Designing a minibinder against a YdhG-like domain protein

The binder covers a patch of strands and loops on a YdhG-like domain-containing protein from Shimia, a surface mixing charged and hydrophobic side chains. All structures and binding outcomes here come from computation, and none has been measured.

Target sequence: MPPKYPSDIETTIAGWPEAAKTCFHALRKVIFQTAASNSAVGTLEEVLKWGEPSFLTSQTRSGTTLRISWKPKTPDEIGVFVICRTDMLKQVRALYPEAFRYEGTRAAYLPLSHPIPEEAVAYLAMRAQTYHLETR

Starting binder sequence: SKAKAELMAMILDDIDYVEEEGLFKEAKKIKKKVLKLAKKTDSLKEINNLFIKLLKKLAKKVTDKDLKAAVKQNIEYMKKELKRLVKENQ

The two are predicted to dock like this:
Amino acid sequence: MPPKYPSDIETTIAGWPEAAKTCFHALRKVIFQTAASNSAVGTLEEVLKWGEPSFLTSQTRSGTTLRISWKPKTPDEIGVFVICRTDMLKQVRALYPEAFRYEGTRAAYLPLSHPIPEEAVAYLAMRAQTYHLETR
Amino acid sequence: SKAKAELMAMILDDIDYVEEEGLFKEAKKIKKKVLKLAKKTDSLKEINNLFIKLLKKLAKKVTDKDLKAAVKQNIEYMKKELKRLVKENQ
């Protein structure tokens, strides 16, 4: 169901550990599935933003950007990032306090050693993808 | 306007990323200048051109090769988005 990686995304993740690529694939699947379940979101744009795989609601502008990144400085984790001024992670943390290691207002980290918490990821994706729909 | 709000959201997201890369003074300076102009104009072109100018200045100061390339890539992305937003706003 998820589309093939854009070539620049594929090149970027090629340098990541296999465990990080596995988590990225799982996160990506949930993100696209969440978008597909809501026609108001439309087709996501998958692009590098600041060198990081990013998912944008470019067609509908229904939501805000999600970014996923693995960094050598935290080699055992993969990060899911939101816009820090949305307070979105406060809402996610309230429902899923143990699903992510939350850092500030923008970062939700996951260990590479465990299956991703699909329900919490779907909720985070839904909140990001529909952030602007409140004005309808 | 809806187009201006969309453009500002994209710009503020990029500024947050600059801050997360440890460039706190640069991020605050860029944000202050863009917000000041946005209070005085509804022109998407003026706002986006200022942001691009400021990103070009940032790219010259950055010594990390990967970060410099990321800034340049975002400049091109924002040029593309201006064209889309202008077309949609008619």
């Amino acid at each position: 169901m998820p589309p093939k990686y854009p070539s620049d995304i594929e090149t970027t993740i090629a340098g990541w550990p296999e465990a990080a690529k596995t988590c990225f694939h799982a996160l990506r699947k949930v993100i696209f599935q969440t978008a597909a379940s809501n026609s108001a979101v439309g087709t996501l744009e998958e692009v590098l933003k600041w060198g990081e795989p990013s998912f944008l609601t470019s067609q509908t502008r229904s939501g805000t950007t999600l970014r996923i990144s693995w960094k050598p400085k935290t080699p055992d984790e993969i990060g899911v990032f939101v816009i820090c001024r949305t307070d979105m992670l406060k809402q996610v943390r309230a429902l899923y306090p143990e699903a992510f290691r939350y850092e500030g207002t923008r970062a939700a980290y996951l260990p590479l050693s465990h299956p991703i918490p699909e329900e919490a990821v779907a909720y985070l994706a839904m909140r990001a993808q529909t952030y602007h729909l409140e004005t309808r | 306007s809806k187009a201006k709000a969309e453009l500002m959201a994209m710009i503020l997201d990029d500024i947050d990323y600059v801050e997360e890369e440890g460039l706190f003074k640069e991020a605050k300076k860029i944000k202050k200048k863009v917000l000041k102009l946005a209070k005085k104009t509804d022109s998407l072109k003026e706002i986006n051109n200022l942001f691009i100018k400021l990103l070009k200045k940032l790219a010259k100061k950055v010594t990390d090769k990967d970060l410099k390339a990321a800034v340049k890539q975002n400049i091109e992305y924002m040029k593309k988005e201006l064209k889309r937003l202008v077309k949609e706003n008619q």

The 90-residue binder meets the target through helices 1 and 4. Each trial makes substitutions in the incumbent, the best design so far, and is compared with it.

1. Problem: How is predicted binding affected by Y17F and L67M? Solution: It isn't, really, and the incumbent stays. On helix 1, Phe17 still rests against target Trp50 and Arg67 but gives up the tyrosine's hydrogen bond to target Glu52. On helix 4, Met67 touches Trp50 as the leucine does. The tie suggests that the hydroxyl is dispensable.

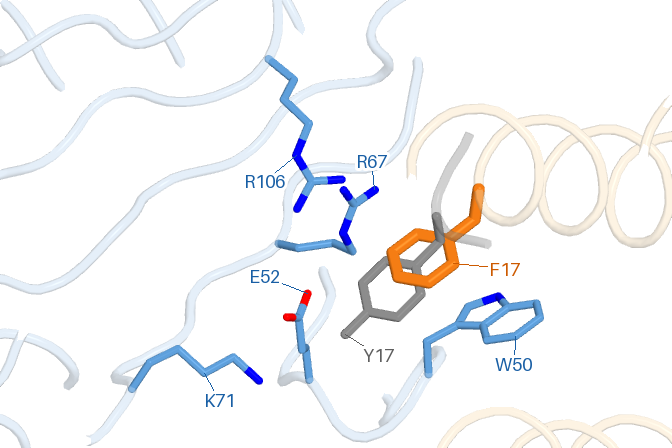
Y17F near target Trp50, Glu52 and Arg67, with the old side chain gray, the new one orange and target residues blue. Only one of the repeated predictions is pictured each time, with dashes for its possible hydrogen bonds; some don't hold up in repeat predictions, and the text doesn't count them.

2. Problem: How should the M10F, Y17D, E19R variant rank against the incumbent in predicted binding? Solution: Level with it, so nothing is kept. On helix 1, Phe10 trades contact with target Arg61 for Leu56, and position 19 stays clear of the target. Asp17 hydrogen-bonds to target Trp50 and forms salt bridges with Arg67 and Arg106, which may offset the lost ring.

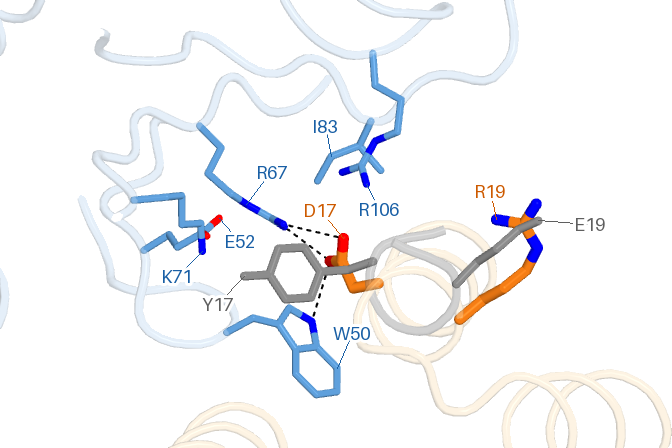
Y17D and E19R, with target Trp50, Arg67 and Arg106.

3. Problem: Is predicted binding preserved, improved or reduced following E6V? Solution: Improved, and this becomes the incumbent. Val6, early in helix 1, lies against target Arg61 as the glutamate does, and may suit the arginine's hydrocarbon stem. Binder Ala9 and Asp13 gain polar contacts with target Arg85, and binder Arg84 pairs with target Glu45, while binder Tyr17 loses its bond to Glu52. The benefit may therefore be indirect.

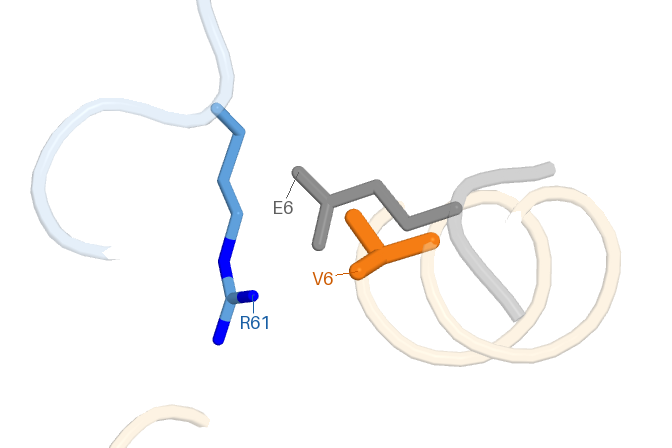
E6V beside target Arg61.

4. Problem: Is the Q73W, K80N, E88Q version predicted to bind better than the incumbent? Solution: No, it is far poorer and is dropped. All are on helix 4. Trp73 still touches target Leu48 but lacks the glutamine's hydrogen bond to its backbone. Gln88 loses a salt bridge to target Arg61, and Asn80 loses a marginal contact with Glu45. These losses may add up, but their shares are unknown.

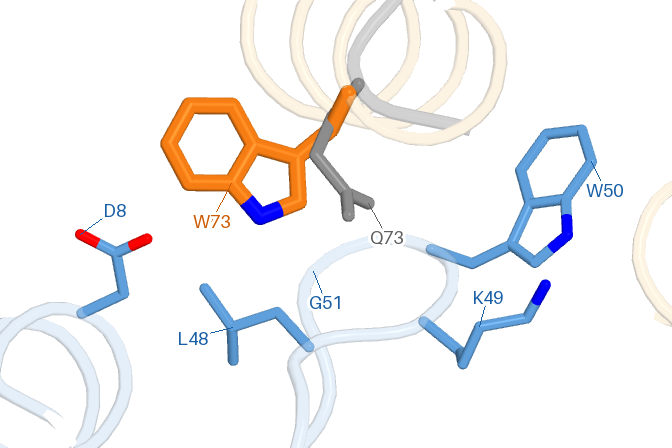
Q73W with target Leu48, Lys49, Trp50 and Gly51.

5. Problem: What do D13E, E20S and V71T do to predicted binding? Solution: They improve it, and all carry forward. On helix 1, the longer Glu13 reaches target Thr65 with a hydrogen bond, keeping contact with Ile83 but leaving Arg85. Ser20 still touches target Arg106, without the former salt bridges to it and Arg67. On helix 4, Thr71 meets Trp50 like the similarly shaped valine, and binder Gln73 gains a bond to the backbone of target Gly51. No single substitution can take the credit.

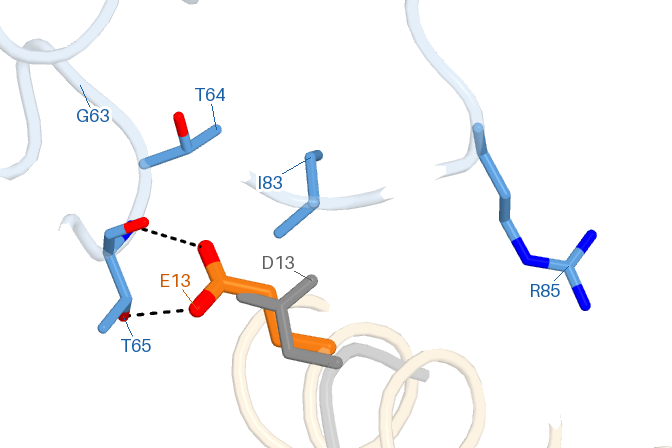
D13E with target Thr65, Ile83 and Arg85.

6. Problem: Where does the Y17R, Q73R variant rank in predicted binding? Solution: Far below the incumbent, which stays. Binder Arg17 pairs with target Glu52 and bonds to the Trp50 backbone, but brings positive charge close to target Arg67. Arg73 only grazes Gly51, losing the glutamine's hydrogen bonds to the backbone of target Leu48, Trp50 and Gly51. Repulsion and lost bonds are both plausible causes.

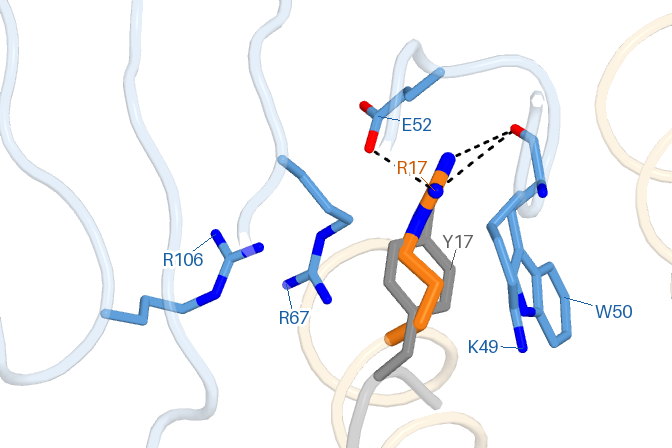
Y17R with target Trp50, Glu52 and Arg67.

7. Problem: Do Y17L and A70G preserve, improve or reduce predicted binding? Solution: They reduce it sharply and are discarded. Leu17 keeps the tyrosine's partners, target Trp50 and Arg67, but offers no flat ring. Gly70, on helix 4, lacks the methyl group that rests on Trp50, and binder Asp14 also loses hold of that residue. The fit around the tryptophan probably loosens, and glycine may destabilize the helix.

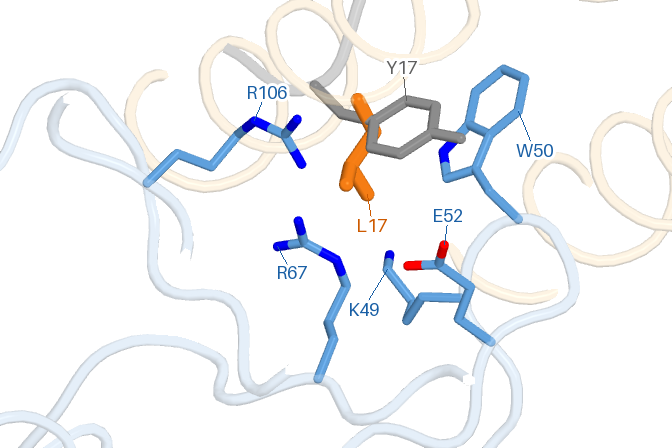
Y17L with target Trp50 and Arg67.

8. Problem: Is the T71I, R84E version expected to be the better binder? Solution: No, it is much poorer, so the incumbent remains. Ile71 still touches target Trp50, though its extra bulk may fit less well than valine or threonine. Late in helix 4, Glu84 makes no lasting contact, whereas the arginine forms a salt bridge with target Glu45. Reversing that charge plausibly hurts, despite removing a positive charge near target Arg61.

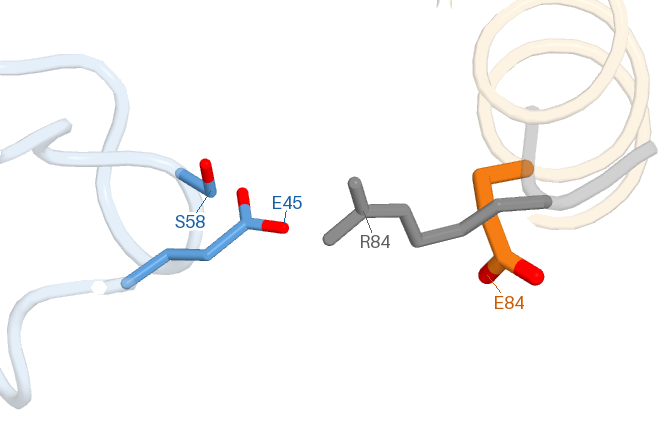
R84E with target Glu45 and Ser58.

9. Problem: How does Y17M affect predicted binding? Solution: Negatively, so Tyr17 stays. Met17 contacts the same target residues, Trp50 and Arg67, but binder Gln73 loses its bonds to the Leu48 and Trp50 backbone. This lone substitution suggests that a flexible hydrophobic chain fills the site less well than a ring. Aspartate, in trial 2, may compensate through charge, which methionine cannot.

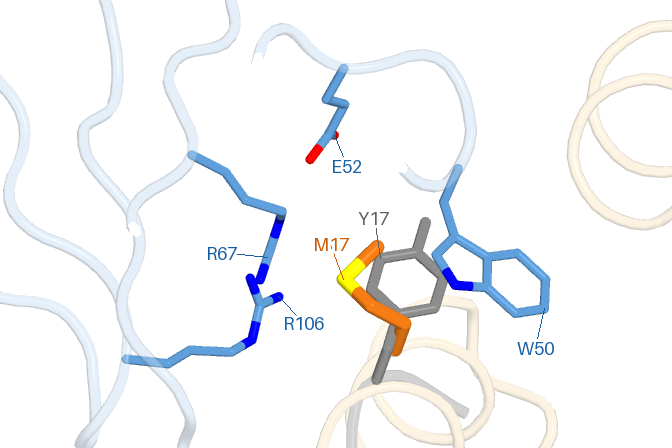
Y17M with target Trp50 and Arg67.

10. Problem: How should the Q73N, N74E variant rank in predicted binding? Solution: Above the incumbent, which it replaces. On helix 4, the shorter Asn73 releases target Leu48 but keeps hydrogen bonds to the Trp50 and Gly51 backbone. Glu74 turns the asparagine's hydrogen bond with target Lys49 into a salt bridge and also bonds to the Trp50 backbone. That charge pairing is a likely contributor, though neither substitution is tested alone.

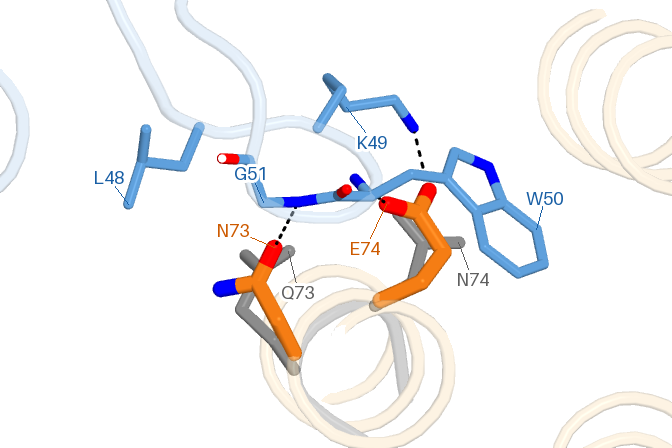
Q73N and N74E with target Leu48, Lys49, Trp50 and Gly51.

11. Problem: Is predicted binding preserved, improved or reduced following L55E and E74P? Solution: Greatly reduced, and neither is kept. Glu55, on helix 3, only brushes target Trp50, like the leucine. Pro74 touches Trp50 but loses the bond to its backbone and the salt bridge to target Lys49, and binder Asp14 loses its own bridge to Lys49. Proline may also distort helix 4, while the new charge at 55 may disturb the binder's fold.

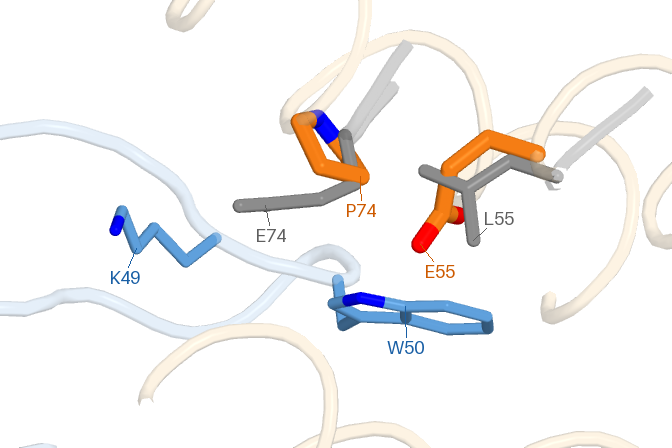
E74P and L55E with target Lys49 and Trp50.

12. Problem: Is the L12Y, E13D, D14N version predicted to outdo the incumbent? Solution: No, it is a poorer binder and is set aside. On helix 1, Tyr12 adds only a faint contact with target Arg85. Asp13 still touches target Ile83 but no longer bonds to Thr65. Neutral Asn14 keeps its hydrogen bond to target Trp50 but loses the salt bridge with Lys49. Reach at 13 and charge at 14 may both matter.

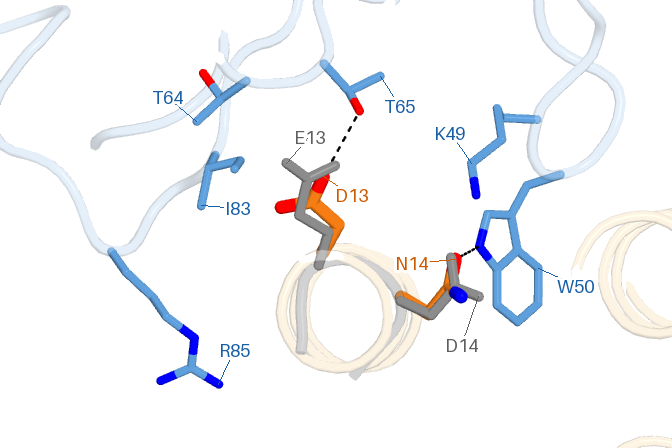
E13D and D14N with target Lys49, Trp50, Thr65 and Ile83.

13. Problem: How is predicted binding affected by M10E and K40S? Solution: Hardly at all, so the incumbent stands. Met10 only skims target Lys49 and Arg61, whereas Glu10 forms a salt bridge with Arg61. Binder Tyr77 meanwhile loses its hydrogen bond to target Glu45. Position 40, on helix 2, stays away from the target.

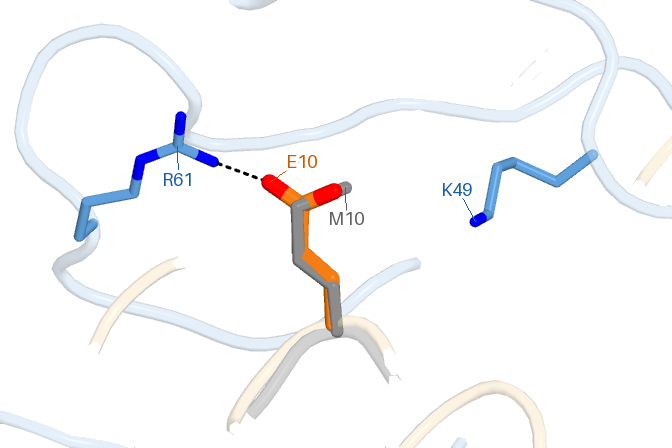
M10E with target Lys49 and Arg61.

14. Problem: Where does the E13F, D14P, E74R variant rank in predicted binding? Solution: Far below the incumbent, and it is dropped. The variant has no reliably modelled position on the target, so its contacts are unknown. It removes the acids that engage target Thr65, Lys49 and Trp50. Proline could also disrupt helix 1, and Arg74 could repel Lys49.

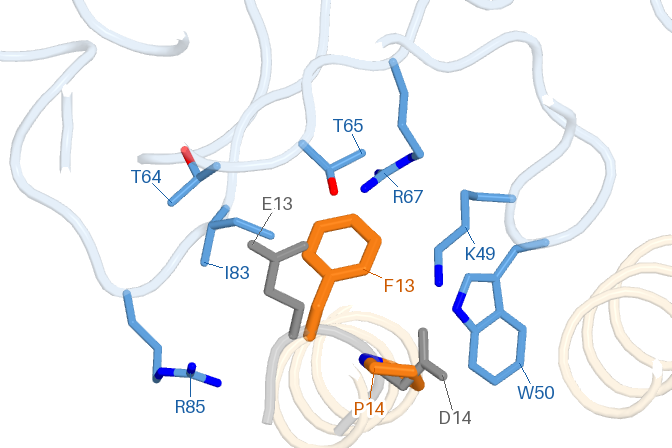
E13F and D14P, with the variant laid onto the earlier design's pose near target Lys49, Trp50 and Thr65.

15. Problem: Does M10E alone preserve, improve or reduce predicted binding? Solution: It preserves it, and Met10 stays. Glu10 again pairs with target Arg61, while binder Tyr77 again loses its bond to Glu45. Binder Glu13 also gains a bond to the backbone of target Thr65. Gains and losses may cancel, or the new salt bridge may simply be worth little.

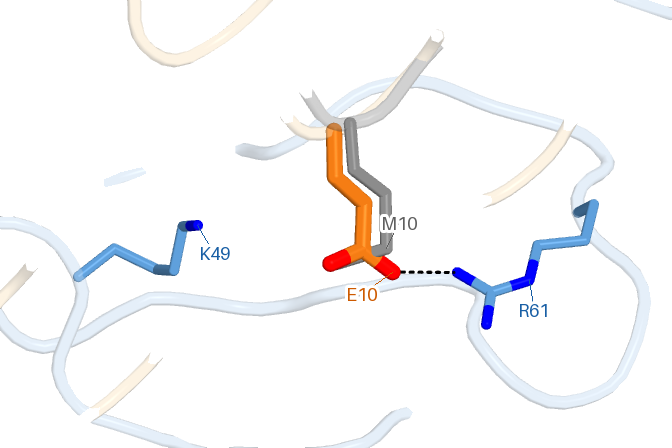
M10E near target Lys49 and Arg61.

16. Problem: Is the Y77F version predicted to be a better binder? Solution: No, they are on par, so Tyr77 stays. On helix 4, Phe77 loses the hydrogen bond to target Glu45, still lies against Val47 and Lys49, and adds contact with Leu56. The hydroxyl appears replaceable by a little more hydrophobic packing.

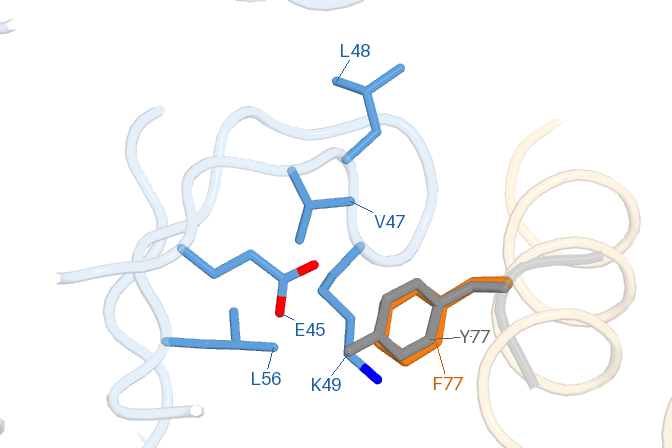
Y77F with target Glu45, Val47, Lys49 and Leu56.

The best design overall comes from trial 10 and carries E6V, D13E, E20S, V71T, Q73N and N74E. It is predicted to bind far better than the start, with a confidently modelled interface.

Final binder sequence: SKAKAVLMAMILEDIDYVESEGLFKEAKKIKKKVLKLAKKTDSLKEINNLFIKLLKKLAKKVTDKDLKAATKNEIEYMKKELKRLVKENQ

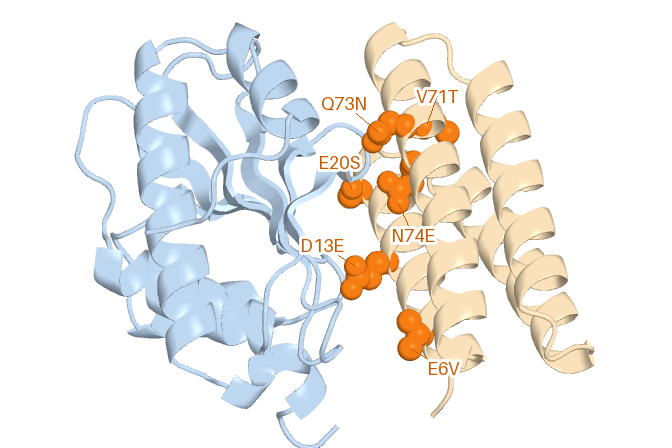
The final complex, with the target pale blue, the binder pale orange and side chains that differ from the start as orange spheres.

The predictions favor a binder that closely surrounds target Trp50 and supplies acids to the neighboring Lys49. On the binder, that means Asp14 and Glu74, an aromatic ring at 17, compact side chains at 18, 70 and 71, and an amide at 73 to bond with the target backbone. Aspartate at 17 also holds level alongside other substitutions.

Farther out, the favored design has Val6 against target Arg61, Glu13 reaching target Thr65, a ring at 77 over target Val47 and Lys49, and Arg84 facing target Glu45. The hydroxyls at 17 and 77 look optional, and an acid at 10 brings no predicted gain.

Methionine at 17 is disfavored on its own. Evidence from combined substitutions also warns against leucine or arginine at 17, bulky residues at 73, glycine at 70, proline in the contacting helices, reversing the charge at 84, and removing the acids that face target Lys49.